Editing a minibinder against a Methylobacterium polyhydroxyalkanoic acid system protein

The starting design is a three-helix minibinder of 83 residues, set against the polyhydroxyalkanoic acid system protein from Methylobacterium. All structures and outcomes here are computed rather than measured, and real binding may differ.

Target sequence: MPKRLTITVPHALGAAEVRRRIDLHMDWAFRRLEAEKIRVEAEDWLGNRRAFSGSGYGQTARVAIQVADDALEVEALVPWMASLFAPVIESVGRHYVGRLLSDEAA

Starting binder sequence: DEKIKEILKEIVNVIVFIFKVGEVINKDFKNKDKREEGLEKIKKIGEKFIKKLAGADVDDDEIKRLEKAFEKLFEKLEEEADD

In silico complex, binder last:
């Protein structure tokens, strides 16, 4: 049974700028993931929401992002192991996604 | 532009870590006879992941927080194995 994880990352960029950063760098990130043997498929934007799926190493995961004016919400549907790794995923994910959405990454 | 790619590399490393650990759990953790071997593999994967973060601009306090998260993770995995 998949488990749902939710990470909320505050930002001060506004939704349009966050979407711009995601679209600008998405292909590079997907090529890096494919080089690590993780195949990624992305759906089109539906408003400020976008969904992705990844597969590799015998695993499948789905991720959806919701972009608000003051926060990015990331929902992940991972195998039951997600509850086992939630603290690590939340700590490291919040750190790097927060940096990606900071003025330093502009 | 180069700074953003460095940040994205670390996000990719997190994703790869999750997928590799999931493989070990599915193969080794459901088999009671292989659980100790699976824990050792996850520990090695975690150590490599932490070393990559130490090579980035993650400060020592964040590394300590990650190490505590791994300790909690190993405790949780042992509880799941016993139940």
């Amino acid at each position: 049974m998949p488990k749902r994880l939710t990470i909320t990352v505050p930002h001060a960029l506004g939704a349009a700028e966050v979407r711009r950063r995601i679209d600008l760098h998405m292909d590079w990130a997907f090529r890096r993931l494919e080089a690590e043997k993780i195949r990624v498929e992305a759906e089109d934007w539906l408003g400020n929401r976008r969904a992705f799926s990844g597969s590799g190493y015998g695993q499948t995961a789905r991720v959806a992002i919701q972009v608000a004016d003051d926060a990015l919400e990331v929902e992940a549907l991972v195998p039951w192991m997600a509850s086992l790794f939630a603290p690590v995923i939340e700590s490291v994910g919040r750190h790097y996604v927060g940096r990606l959405l900071s003025d330093e990454a502009a | 532009d180069e700074k953003i790619k460095e940040i994205l590399k670390e996000i990719v490393n997190v994703i790869v870590f999750i997928f590799k650990v999931g493989e070990v759990i599915n193969k080794d953790f459901k088999n009671k006879d292989k659980r100790e071997e699976g824990l050792e593999k996850i520990k090695k994967i975690g150590e490599k992941f932490i070393k990559k973060l130490a090579g980035a601009d993650v400060d020592d306090d964040e590394i300590k927080r990650l190490e505590k998260a791994f300790e909690k993770l190993f405790e949780k995995l042992e509880e799941e194995a016993d139940d």

Helix 1 supplies most of the interface. Its I4 and L8 lie against target H25, its V12 and I15 meet target L33, and its F19 sits among target I38, G54 to Y57, Q59 and A61. Helices 2 and 3 cover a largely nonpolar target surface running from L84 to Y96, and binder D57 forms a salt bridge with target R99. Each variant is made from the best design so far, called the template, and compared with it.

The V21F mutation is predicted to spare affinity for the target. Valine and phenylalanine at this helix 1 position both rest on target F85, and the larger ring finds no new partner, while binder I25 loses its own contact with F85. The starting design remains the template.

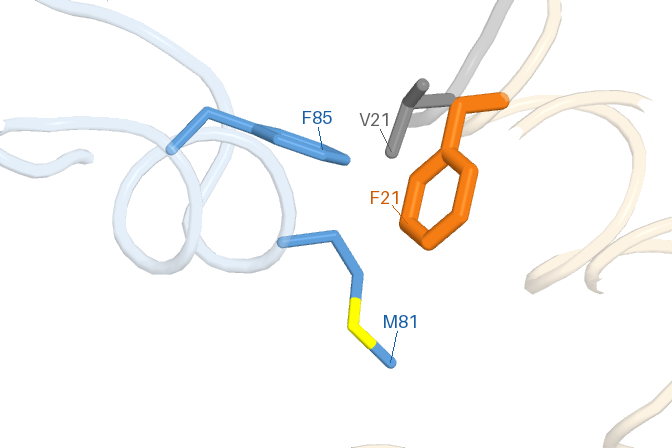
V21F beside target M81 and F85, with the old side chain in gray, the new one in orange and target residues in blue. Throughout, dashed lines are the polar contacts of just the one model drawn; a bond that most other predictions lack is treated as absent in the text.

In terms of predicted binding, F19W leaves the binder on par with the template. Tryptophan keeps the neighbors of phenylalanine, reaches target T60 and hydrogen bonds to the backbone of target G56. Nearby, binder K20 and V21 lose target Y57 and F85, which may offset those gains. The edit is not kept.

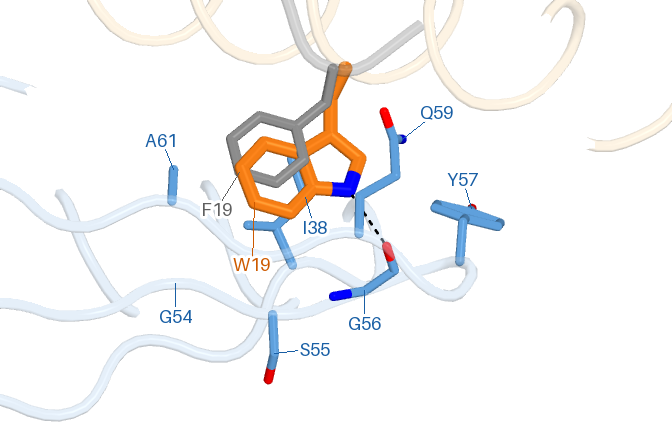
F19W among target I38, G54 to Y57, Q59 and A61.

Once K3R and E62I are made, the modelled interaction is preserved as in the template. Binder position 3 stays at the fringe of the interface. In helix 3, I62 replaces a hydrogen bond to target S91 with nonpolar contact against S91 and H95, possibly an even trade. Neither edit is carried forward.

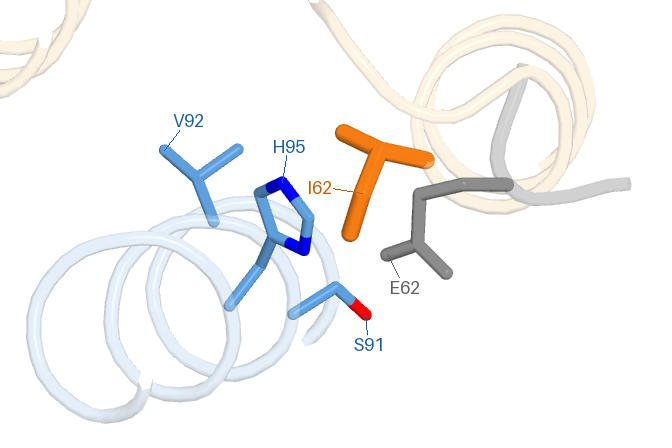
E62I with target S91, V92 and H95.

The K3H and K5I mutations are expected to leave affinity about the same. H3 only grazes target E104, as the lysine does, and I5 takes over the contact with target W28. The hydrocarbon stem of lysine may already serve that ring as well as isoleucine can. The template is unchanged.

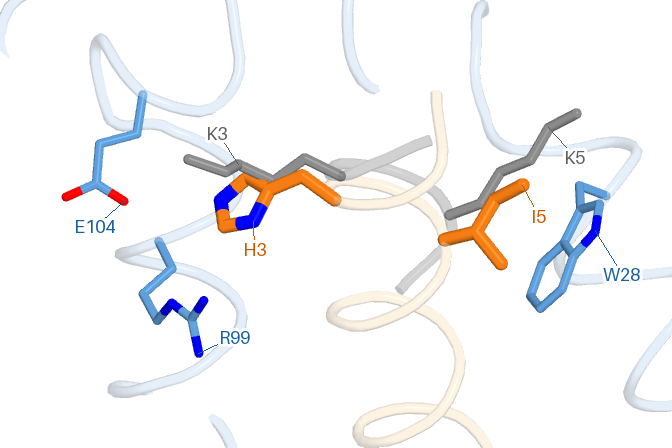
K5I and K3H with target W28, R99 and E104.

For binding the target, D1L with L53Q gives a variant predicted to match the template. The binder's first residue loses a faint contact with target H25. In helix 2, Q53 stays against target Y96 and adds a hydrogen bond to it, suggesting that this tyrosine accepts a polar neighbor as well as a nonpolar one. The pair is set aside.

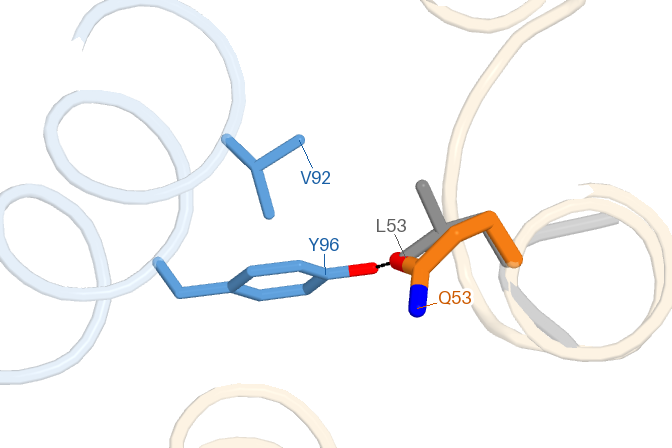
L53Q with target V92 and Y96.

Once D1S and L73I are made, the predicted interaction is strengthened. S1 has no lasting target contact, and I73 in helix 3 meets target L84 and F85 just as leucine does. Binder L66 gains target V88, but that also happens in variants that bring no improvement. The contacts do not explain the gain or assign it to either edit. Both enter the template.

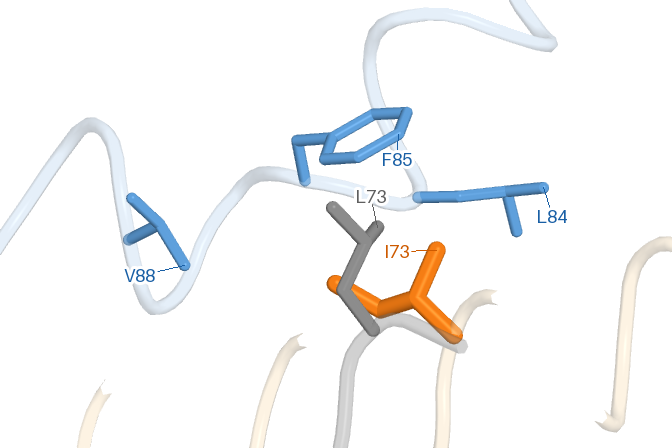
L73I with target L84, F85 and V88.

The K20M and E80Q mutations spare the computed affinity. M20 in helix 1 lies along target Y57 as the lysine does, and Q80 in helix 3 only skims the target. Binder G22 loses its backbone hydrogen bond to target Q59, while binder K9 regains target W28. Neither removed charge seems essential, and the template stands.

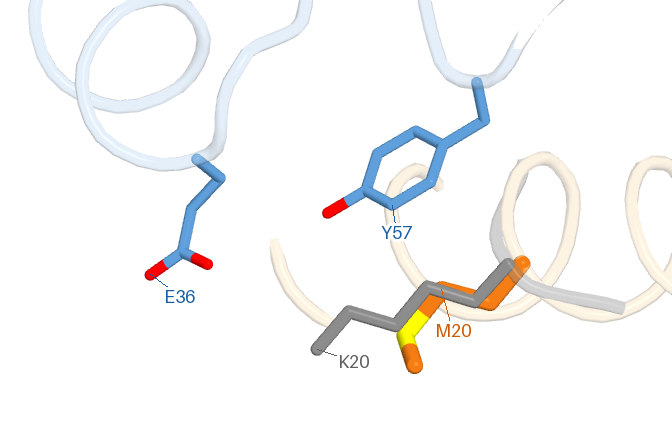
K20M with target E36 and Y57.

In modelled binding, I7L with D57Y is level with the template. L7 in helix 1 keeps target Y96, R99 and L100. In the binder's loop, Y57 gives up the salt bridge to target R99 and finds no steady partner. That bridge may be dispensable, or a new contact between binder I11 and target L100 may compensate. The edits are dropped.

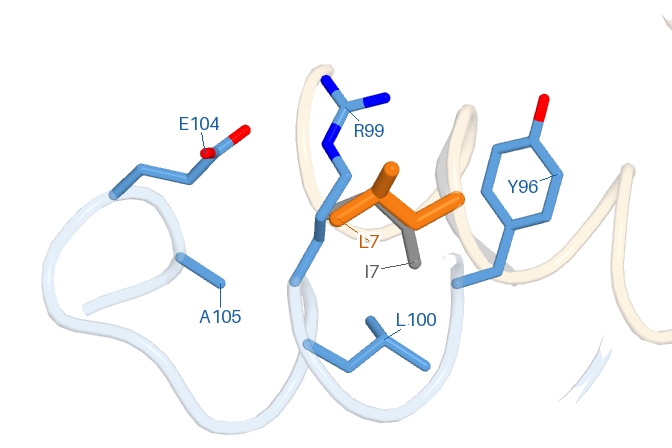
I7L with target Y96, R99, L100, E104 and A105.

With E10R made, the interaction is expected to hold as in the template. Either side chain leans from helix 1 onto target Y96, so the contact probably depends more on the carbon stem than on the charge at its tip. The template keeps E10.

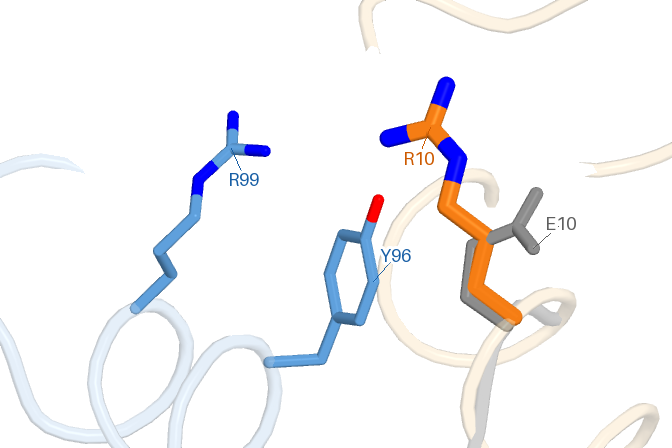
E10R with target Y96 and R99.

The L8F mutation boosts predicted affinity for the target. Leucine here touches target H25, W28 and L100, whereas phenylalanine keeps H25 and W28 and reaches I22 in place of L100. A helical turn away, binder I4 gains target R21, L24 and L100, although binder I11 and V12 lose contacts. A larger, flat side chain plausibly fits better beside the target's histidine and tryptophan rings. As the only edit, L8F earns the credit and joins the template.

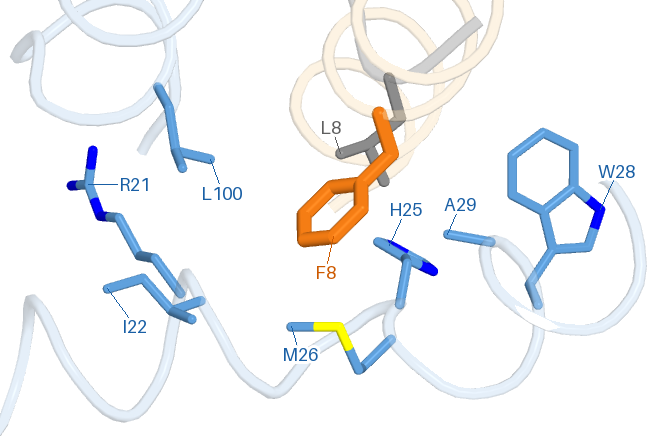
L8F among target R21, I22, H25, M26, W28, A29 and L100.

In terms of binding the target, E62K with K76E is predicted to be on par with the template. In helix 3, position 62 switches its hydrogen bond from target S91 to H95, and position 76 withdraws to a glancing contact with target L84. Both charge reversals appear tolerated, but neither is kept.

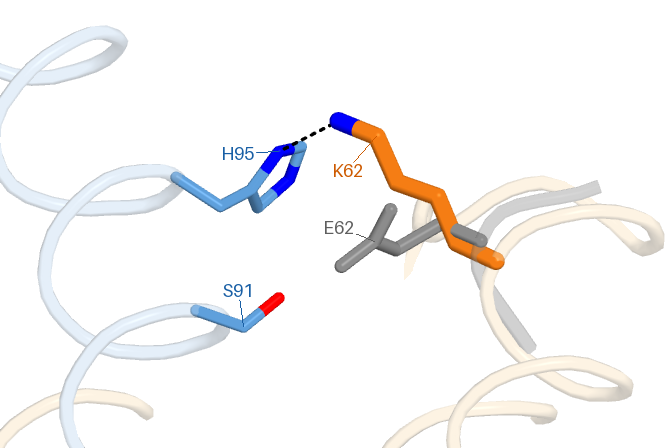
E62K with target S91 and H95.

Once F49Y and F70L are made, the modelled interaction is undermined. Y49 in helix 2 nearly loses the contact that phenylalanine makes with target V92, while the smaller L70 in helix 3 still meets target F85 and V88. Binder L53 also loses V92, and binder F19 loses target A61. A hydroxyl in a nonpolar patch, the loss of bulk, or both may loosen the fit. The template retains both phenylalanines.

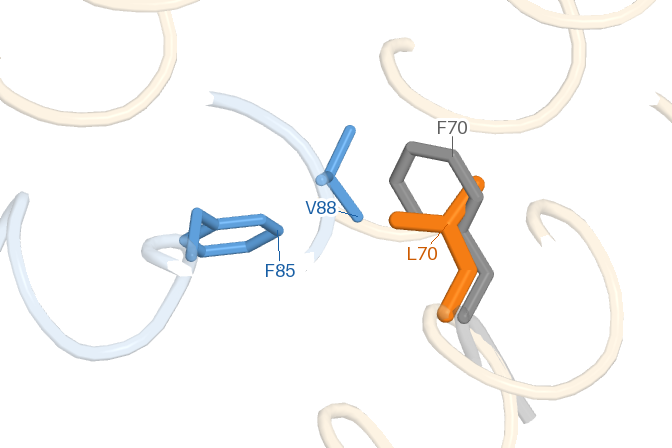
F70L with target F85 and V88.

The K5M and F17E mutations compromise predicted affinity. M5 keeps the lysine's contacts with target H25 and W28, but E17, midway along helix 1, loses the contact that phenylalanine makes with target F85. Putting a charge in place of an aromatic pairing is the likelier cause, though neither edit is tested alone. Both are discarded.

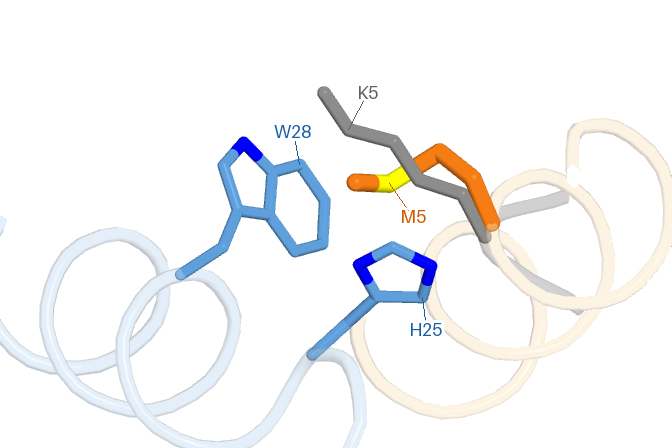
K5M with target H25 and W28.

In predicted binding, K3V with V58M makes the binder superior to the template. V3 settles against target E104 and A105, which lysine only brushes. In the binder's loop, the longer M58 keeps target H95 and extends to V92, while neighboring D57 gains a hydrogen bond to target Y96. Closer packing at either site could account for the gain, and both edits are carried forward.

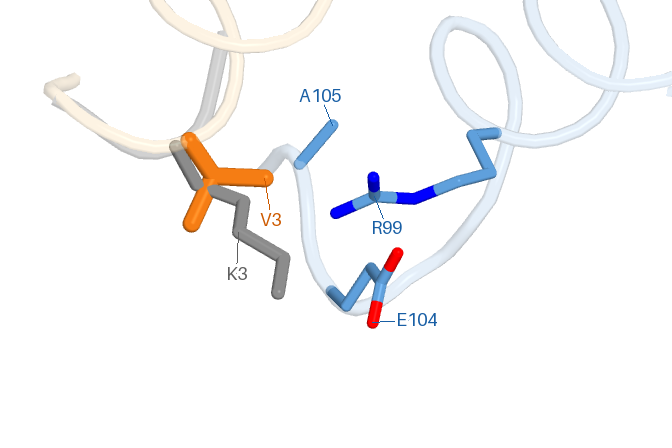
K3V with target R99, E104 and A105.

After K5L and I18Q, the computed interaction is much as in the template. L5 holds the same target H25 and W28 as lysine. Q18 in helix 1 keeps target P79 and I89 and adds V78, but the cost of placing an amide among nonpolar residues may cancel the extra reach. The template does not change.

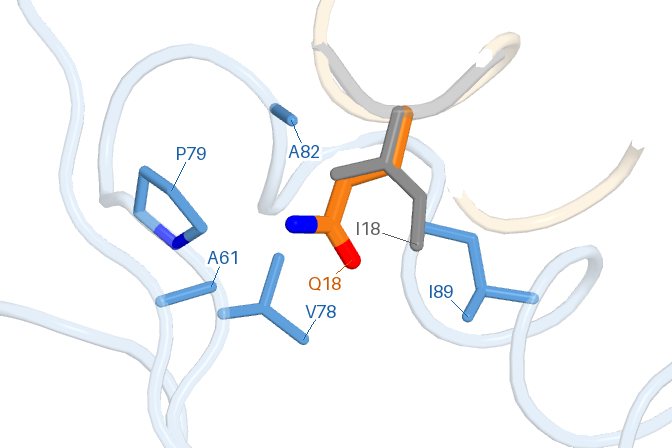
I18Q with target A61, V78, P79, A82 and I89.

The I15V and G46K mutations are predicted to boost affinity. The smaller V15 still rests on target L33, and binder position 46 has no steady target contact before or after. The contacts leave the gain unexplained. Lysine favors a helix more than glycine does and might steady helix 2, but its effect is not isolated. Both edits join the template.

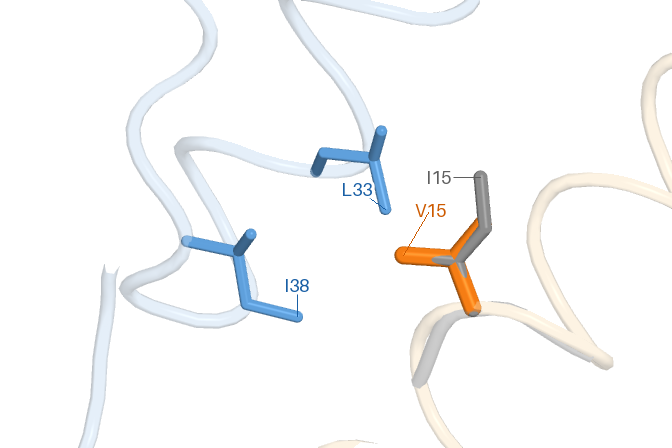
I15V with target L33 and I38.

For binding the target, I11L is expected to leave the binder on par with the template. Leucine reaches from helix 1 to lie against target Y96, which isoleucine only grazes. The closer contact brings no evident benefit, and the edit is not kept.

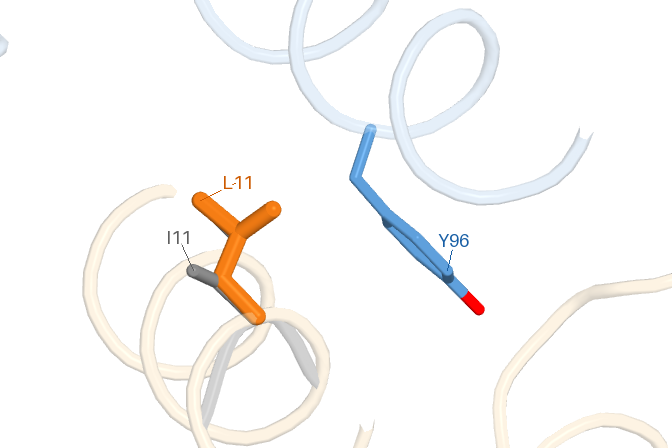
I11L with target Y96.

The best design overall carries D1S, K3V, L8F, I15V, G46K, V58M and L73I. It is predicted to bind far better than the starting design, and its interface is modelled with confidence.

Final binder sequence: SEVIKEIFKEIVNVVVFIFKVGEVINKDFKNKDKREEGLEKIKKIKEKFIKKLAGADMDDDEIKRLEKAFEKIFEKLEEEADD

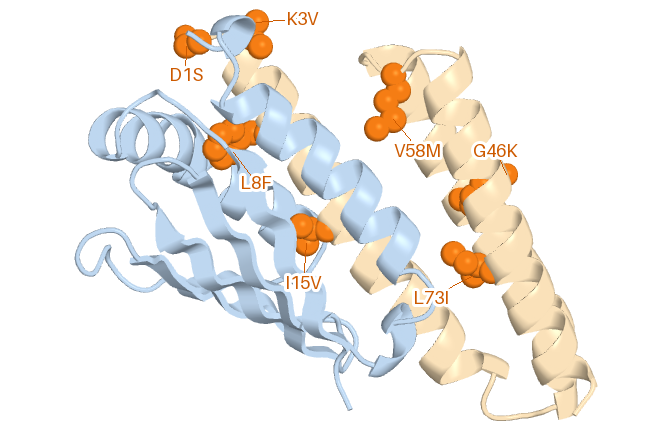
The final complex, with the target in pale blue, the binder in pale orange and side chains that differ from the start as orange spheres.

The predictions favor a binder that lays a long nonpolar helix face across this target. The clearest preference is for phenylalanine over leucine at binder position 8, against target I22, H25, M26 and W28, with aliphatic residues nearby at 4 and 7. Further along, the favored design sets valines at 12 and 15 against target L33 and an aromatic ring at 19 against target G54 to Y57. Binder F17, F49, F70 and I73 cover the target's hydrophobic L84, F85, V88 and V92. Binder V3 with M58, S1 with I73, and V15 with K46 are favored as pairs, with individual contributions unresolved.

Binder positions 5, 10, 20 and 62 accept quite different side chains, and an added contact or hydrogen bond often leaves predicted affinity where it is. The changes to avoid appear to be those that strip nonpolar cover from target F85 and V92, since both variants predicted to bind worse replace binder phenylalanines there with charged, more polar or smaller residues.